# Designing a minibinder for a dihydrofolate reductase family protein

One phenylalanine, projecting from a helix of the target, meets two helices of the binder and the loop between them. It is a landmark of the binding site on this dihydrofolate reductase family protein from Rhodobacterales. All structures and binding outcomes here are computed estimates, and none has been measured.

Target sequence: MPTGHIMMAMTLDGFVARPNHSLDWLFKQPTTAEEHGFSEFMDSIDVLVMGSGSLKTVMGFDEWPYQKPVIVLSRSMTKADLPDVLHDKVEFSTATPEGLWEELGERGINRVYVDGGAIIRSFLKAGFVQDMKIGMIPILIGAGIRIFGDNERDIDLELVSSKAMKSGSVELIYKVKTQ

Starting minibinder, 64 residues: MKKNLREILEEIAEIAAEMPDPEERQKIAELMEKAFSKNDDSYAAVFAFMLQVRKYVKRVRKKR

Predicted complex (target, then binder):
Amino acid sequence: MPTGHIMMAMTLDGFVARPNHSLDWLFKQPTTAEEHGFSEFMDSIDVLVMGSGSLKTVMGFDEWPYQKPVIVLSRSMTKADLPDVLHDKVEFSTATPEGLWEELGERGINRVYVDGGAIIRSFLKAGFVQDMKIGMIPILIGAGIRIFGDNERDIDLELVSSKAMKSGSVELIYKVKTQ
Amino acid sequence: MKKNLREILEEIAEIAAEMPDPEERQKIAELMEKAFSKNDDSYAAVFAFMLQVRKYVKRVRKKR
Repeated sequence: MPTGHIMMAMTLDGFVARPNHSLDWLFKQPTTAEEHGFSEFMDSIDVLVMGSGSLKTVMGFDEWPYQKPVIVLSRSMTKADLPDVLHDKVEFSTATPEGLWEELGERGINRVYVDGGAIIRSFLKAGFVQDMKIGMIPILIGAGIRIFGDNERDIDLELVSSKAMKSGSVELIYKVKTQ
Repeated sequence: MKKNLREILEEIAEIAAEMPDPEERQKIAELMEKAFSKNDDSYAAVFAFMLQVRKYVKRVRKKR
């Protein structure tokens, strides 16, 4: 069975975005993707799972940014919605998190990067997230969107590592404890 | 619109090529918001875009 992995940034007061989904608080920081270890994280995973909103965002980029296969969970999009150059890089699925996990397990896929707020929430709720890499950003924004908080029971975590960065951010890696 | 994401990347890179002050970082944040006008809280997209910005910063620095 595959394992789910998250990489994201979070304000010190626990928000992952402003109420309007803006990440301006992150963009203002003197930090880089290299400082957060993004390339190393991408190297460690087999596939990236995202929603259609995330797909539409990256389709606007000058160049396709991902070096790993992408699975888009969407009830309405198909390969017909993609330019031909992406047909080998992106597949669509209407599966539930449970159905997708079973399919990926049968395909021998091990490490899954789960990205996008709605997708992350779904896979956390399903219990498929094994670990998370969180960049704690030295800012308080007072209001916003949380990624955690809908779990019905406490979820215990094990600290794997912590690293203070020169930008003032702290990289935290937590593993979800199995029970 | 004739302006595209490459033009936004180039503008960010010009500012970021020299150590930006807080006002310049605010301008970068505003440009990043234009690039991510609809964001589904995708951190993969944000960090991937930041790598593209670094690529363009290197190009600007070589010309200077």

Every replacement is in the binder. Each variant is built from and compared with the reference, the best design so far, which at first is the starting design.

## 1. A45P

Problem: A45 lies early in helix 3. How does A45P fare?

Solution: It comes out far behind in the prediction and is dropped. The backbone of A45 hydrogen-bonds to target Y66, while the variant has no reliably placed complex. Proline lacks an amide hydrogen and restricts the backbone, which may disturb the fit in this reference.

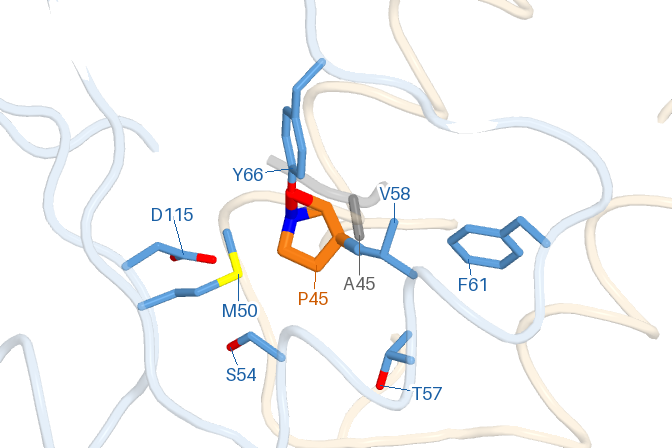
A45P near target V58 and Y66, with the old side chain gray, the new one orange and target residues blue. Only one of the repeated predictions is pictured each time, with dashes for its possible hydrogen bonds; a bond that most other predictions lack is treated as absent in the text.

## 2. A44I

Problem: What does A44I do, one position earlier in helix 3?

Solution: Predicted binding is greatly reduced. A44 nestles against target F38, Y66, Y113 and D115, and its backbone hydrogen-bonds to the last two. The variant's placement is uncertain, but branched isoleucine plausibly crowds a space suited to a methyl group.

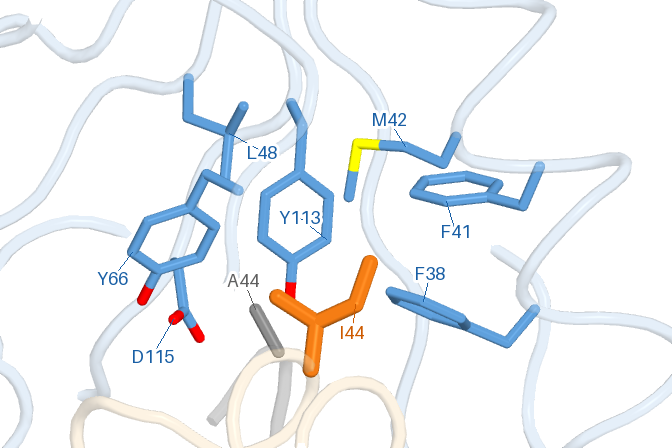
A44I among target F38, Y66, Y113 and D115.

## 3. A44Q

Problem: How does the polar replacement A44Q compare?

Solution: It ranks far lower, with no dependable model of the complex. A polar and a hydrophobic side chain both lose to alanine beside target Y113 and D115, suggesting that size is the obstacle.

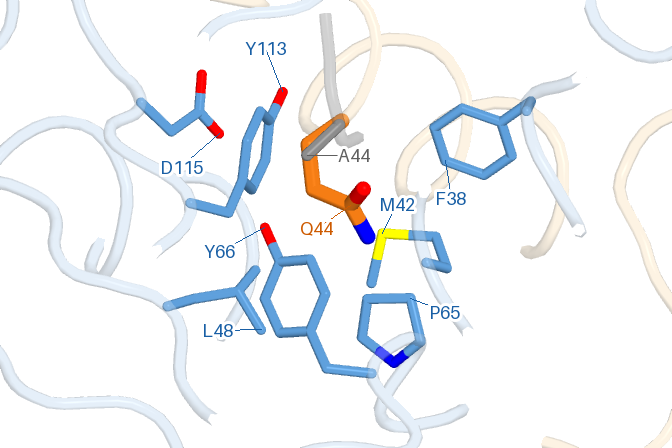
A44Q beside target F38, Y113 and D115.

## 4. S42M

Problem: S42 lies in the loop before helix 3. What follows from S42M?

Solution: The replacement is expected to hurt badly. Serine hydrogen-bonds to target D115, and the variant finds no convincing position. Methionine removes the hydroxyl and adds bulk, and either could matter.

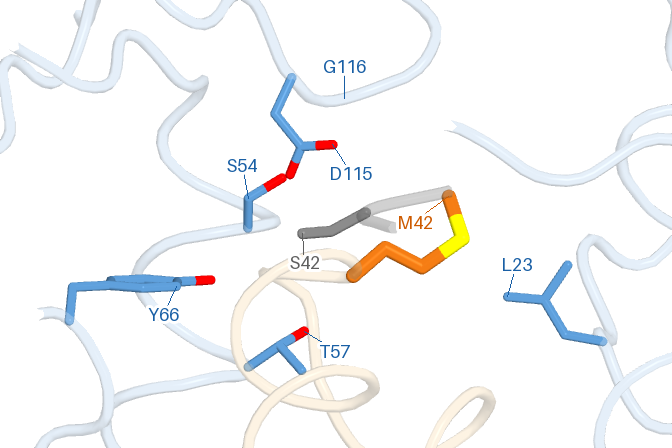
S42M, overlaid on the reference pose, near target D115 and G116.

## 5. Q26Y

Problem: What is the effect of Q26Y in helix 2?

Solution: This variant falls far behind in the prediction and cannot be placed with confidence. Q26 only grazes target K28, so the contacts do not explain the loss.

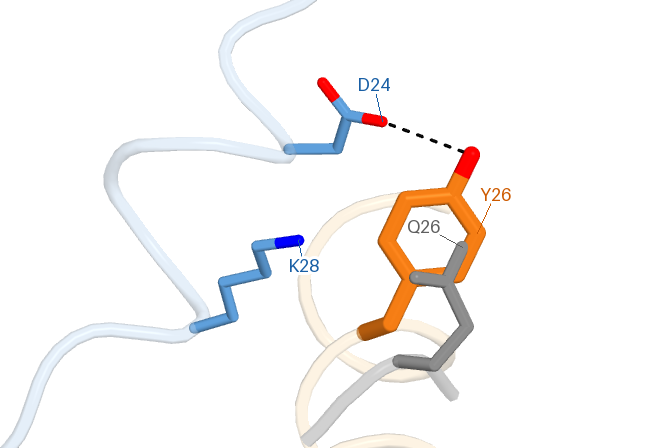
Q26Y near target D24 and K28.

## 6. F49D

Problem: Where does F49D, in helix 3, rank?

Solution: It ranks far lower. F49 rests against target F61, whereas the variant's binding mode is unresolved. Aspartate puts a charge where an aromatic ring was, probably a poor match for that nonpolar neighbour.

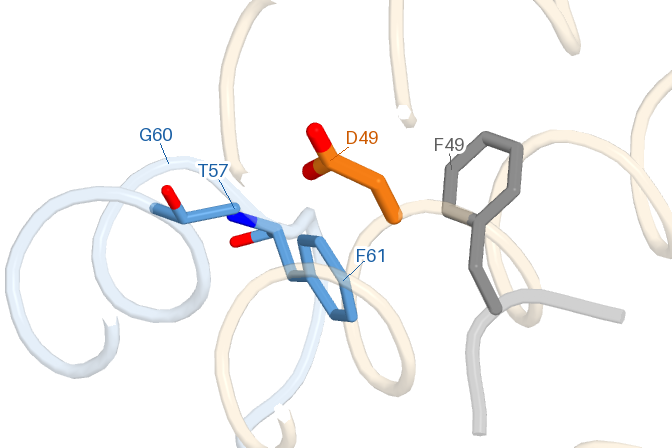
F49D, overlaid on the reference pose, beside target T57 and F61.

## 7. L51K

Problem: What happens with L51K, further along helix 3?

Solution: Predicted binding drops sharply, and no trustworthy arrangement emerges. L51 lies against target A33, E34 and F38. Although lysine could in principle pair with the glutamate, leucine's nonpolar surface seems to suit this patch better.

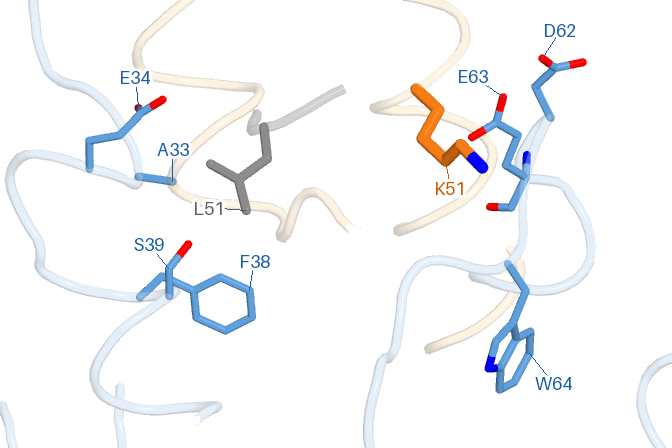
L51K, overlaid on the reference pose, near target A33, E34 and F38.

## 8. F49Y

Problem: F49Y adds a hydroxyl to a ring in helix 3. What is the outcome?

Solution: It comes out far behind in the prediction, without a settled pose. Together with F49D, this suggests that the contact with target F61 tolerates polar groups poorly, even when the ring remains.

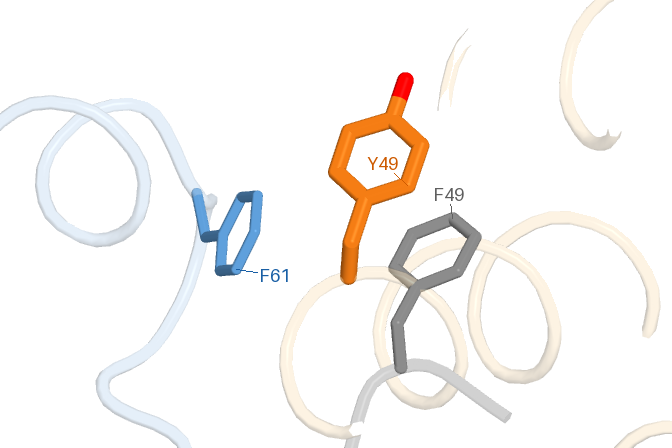
F49Y next to target F61.

## 9. N39D

Problem: How does N39D, in the loop before helix 3, affect the ranking?

Solution: The variant ranks much lower and has no reliable placement. N39 merely brushes target H21 and L23, which explains little. Shape hardly changes, so the new negative charge is a possible cause.

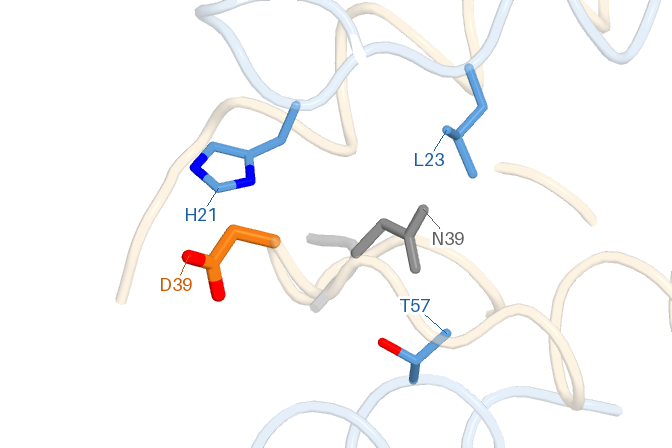
N39D near target H21 and L23.

## 10. I28L, E33D and A44E

Problem: What comes of combining I28L and E33D in helix 2 with A44E in helix 3?

Solution: Together they are expected to hurt severely, and the complex is left uncertain. I28 has only a glancing contact with target F27. E33 hydrogen-bonds to target S22 and the backbone of L23 and D24, which a shorter aspartate may not reach. A44E brings bulk and like charge toward target D115. No single replacement can be blamed, although the other enlargements of A44 also lose.

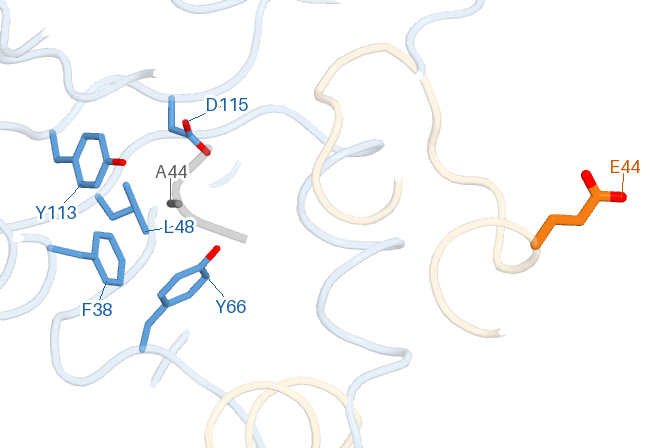
A44E, overlaid on the reference pose, among target Y66, Y113 and D115.

## 11. A45R

Problem: How does A45R fare in helix 3?

Solution: Predicted binding is much reduced, so the starting design remains the reference. The variant yields no credible pose. A long, charged arginine may be hard to accommodate where the binder's backbone approaches target Y66.

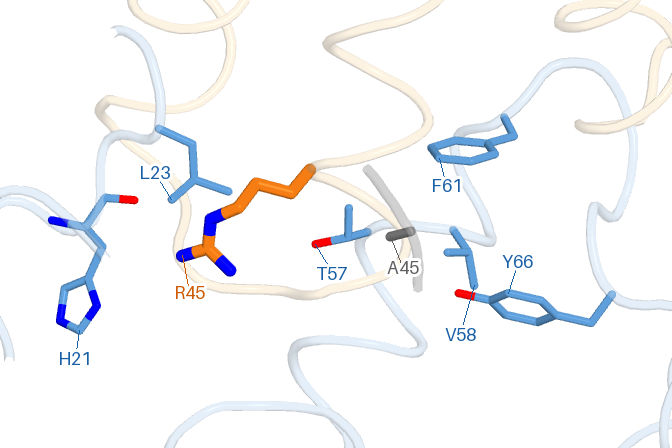
A45R, overlaid on the reference pose, near target V58, F61 and Y66.

## 12. L5F

Problem: What does L5F do in helix 1?

Solution: It comes out ahead in the prediction and becomes the reference. Like leucine, F5 lies against target G60 and F61, and its broad ring may cover them better. Elsewhere, binder D40 gains a hydrogen bond to the backbone of target G53, binder D41 meets target V16, and binder M50 meets target T32. The salt bridge from binder K55 to target E63 is lost.

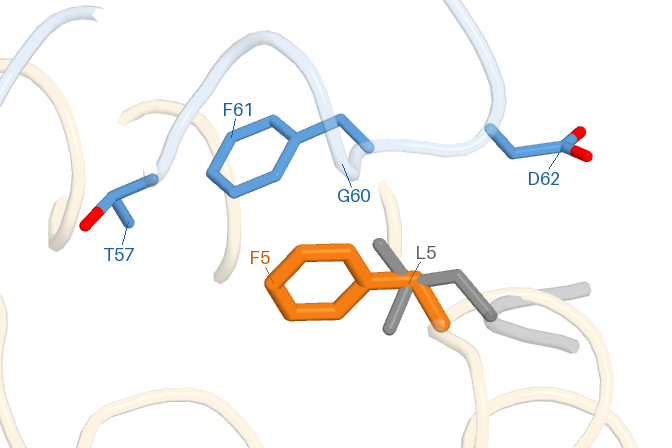
L5F beside target G60 and F61.

## 13. D40N, S42E and F49L

Problem: What results from D40N and S42E in the loop, together with F49L in helix 3?

Solution: The combination ranks far lower, with no well-defined complex, and is discarded. In the reference, D40 hydrogen-bonds to the backbone of target G53, S54 and G117, S42 bonds to target D115, and F49 contacts target F61. Asparagine may weaken the first attachment, glutamate may repel D115, and leucine offers less surface. These effects cannot be separated.

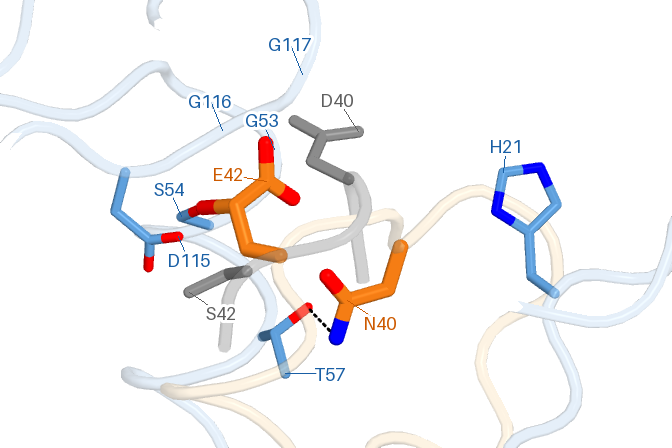
D40N and S42E near target G53, S54, D115 and G117.

## 14. A45P

Problem: With F5 in the reference, how does A45P fare?

Solution: Predicted binding is improved, and the variant becomes the reference. P45 trades the backbone hydrogen bond to target Y66 for contact with target V58, a nonpolar partner for its ring. Binder A44 regains contact with target F38. Meanwhile binder R25 and S42 lose their hydrogen bonds to target K28 and D115, respectively, and binder D41 leaves target V16.

The same replacement loses heavily in variant 1, and only L5F distinguishes the two. F5 may steady the binder enough for proline to fit, though the contacts do not establish this.

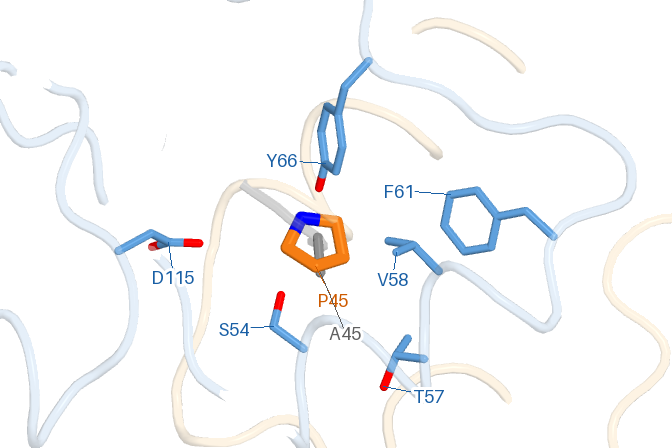
A45P near target S54, V58 and Y66.

## 15. A16R, N39K and R54D

Problem: What is the joint effect of A16R in helix 1, N39K in the loop and R54D in helix 3?

Solution: The variant ranks higher, and all three replacements are kept. R16 skims target T32, where alanine has no steady contact. K39 rests on target H21, replacing faint contacts with target G53, S54 and T57. R54 only brushes target A33, E34 and E35, whereas D54 lies against target T32 and hydrogen-bonds to the backbone of A33. Aspartate is well suited to accepting such a bond.

Binder A48 also gains contact with target Y66, and binder M50 with target T32 and A33. Binder D40 loses its packing against target G53, and binder A44 against target F38. No one replacement can take the credit.

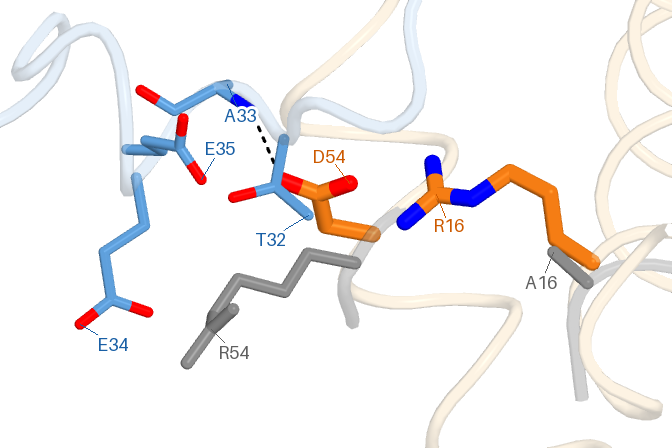
R54D and A16R near target T32, A33 and E34.

## The best design

Variant 15 is the best overall, carrying L5F, A16R, N39K, A45P and R54D. It ranks far above the start, and its interface is predicted with confidence.

Final sequence: MKKNFREILEEIAEIRAEMPDPEERQKIAELMEKAFSKKDDSYAPVFAFMLQVDKYVKRVRKKR

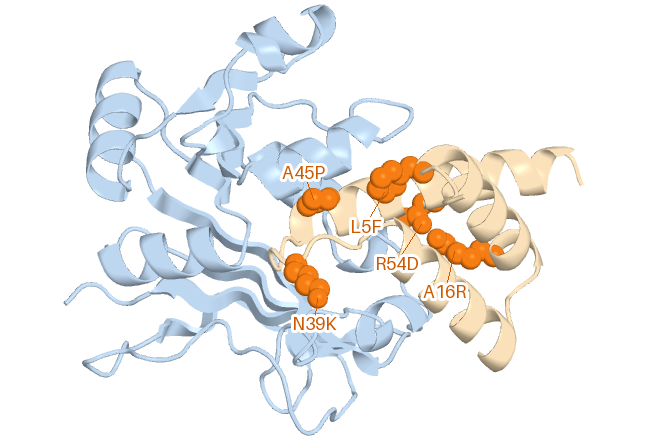
The whole final complex, with the target pale blue, the binder pale orange and side chains that differ from the start as orange spheres.

## What this target wants

The predictions favor nonpolar cover for the target's phenylalanines. Binder F5, F36 and F49 surround target F61, binder A29, M32, F36 and V46 meet target F27, and binder F47 and A48 meet target F38. Binder Y43 reaches target M8 and A9 and hydrogen-bonds to the backbone of target A9 and V16. Around these, binder E33, D40, D41 and D54 supply hydrogen bonds, and binder R6 pairs with target D62. Several of these positions are never varied, so their roles rest on modelled contacts alone.

Among the binder positions tested, the predictions favor phenylalanine at 5 and 49, small residues at 42 and 44, and leucine at 51. Proline at 45 is favored only with F5 present, and R16, K39 and D54 only as a set. They disfavor bulk at 42 and 44, polar groups at 49, positive charge at 45 and 51, aspartate at 39 and tyrosine at 26.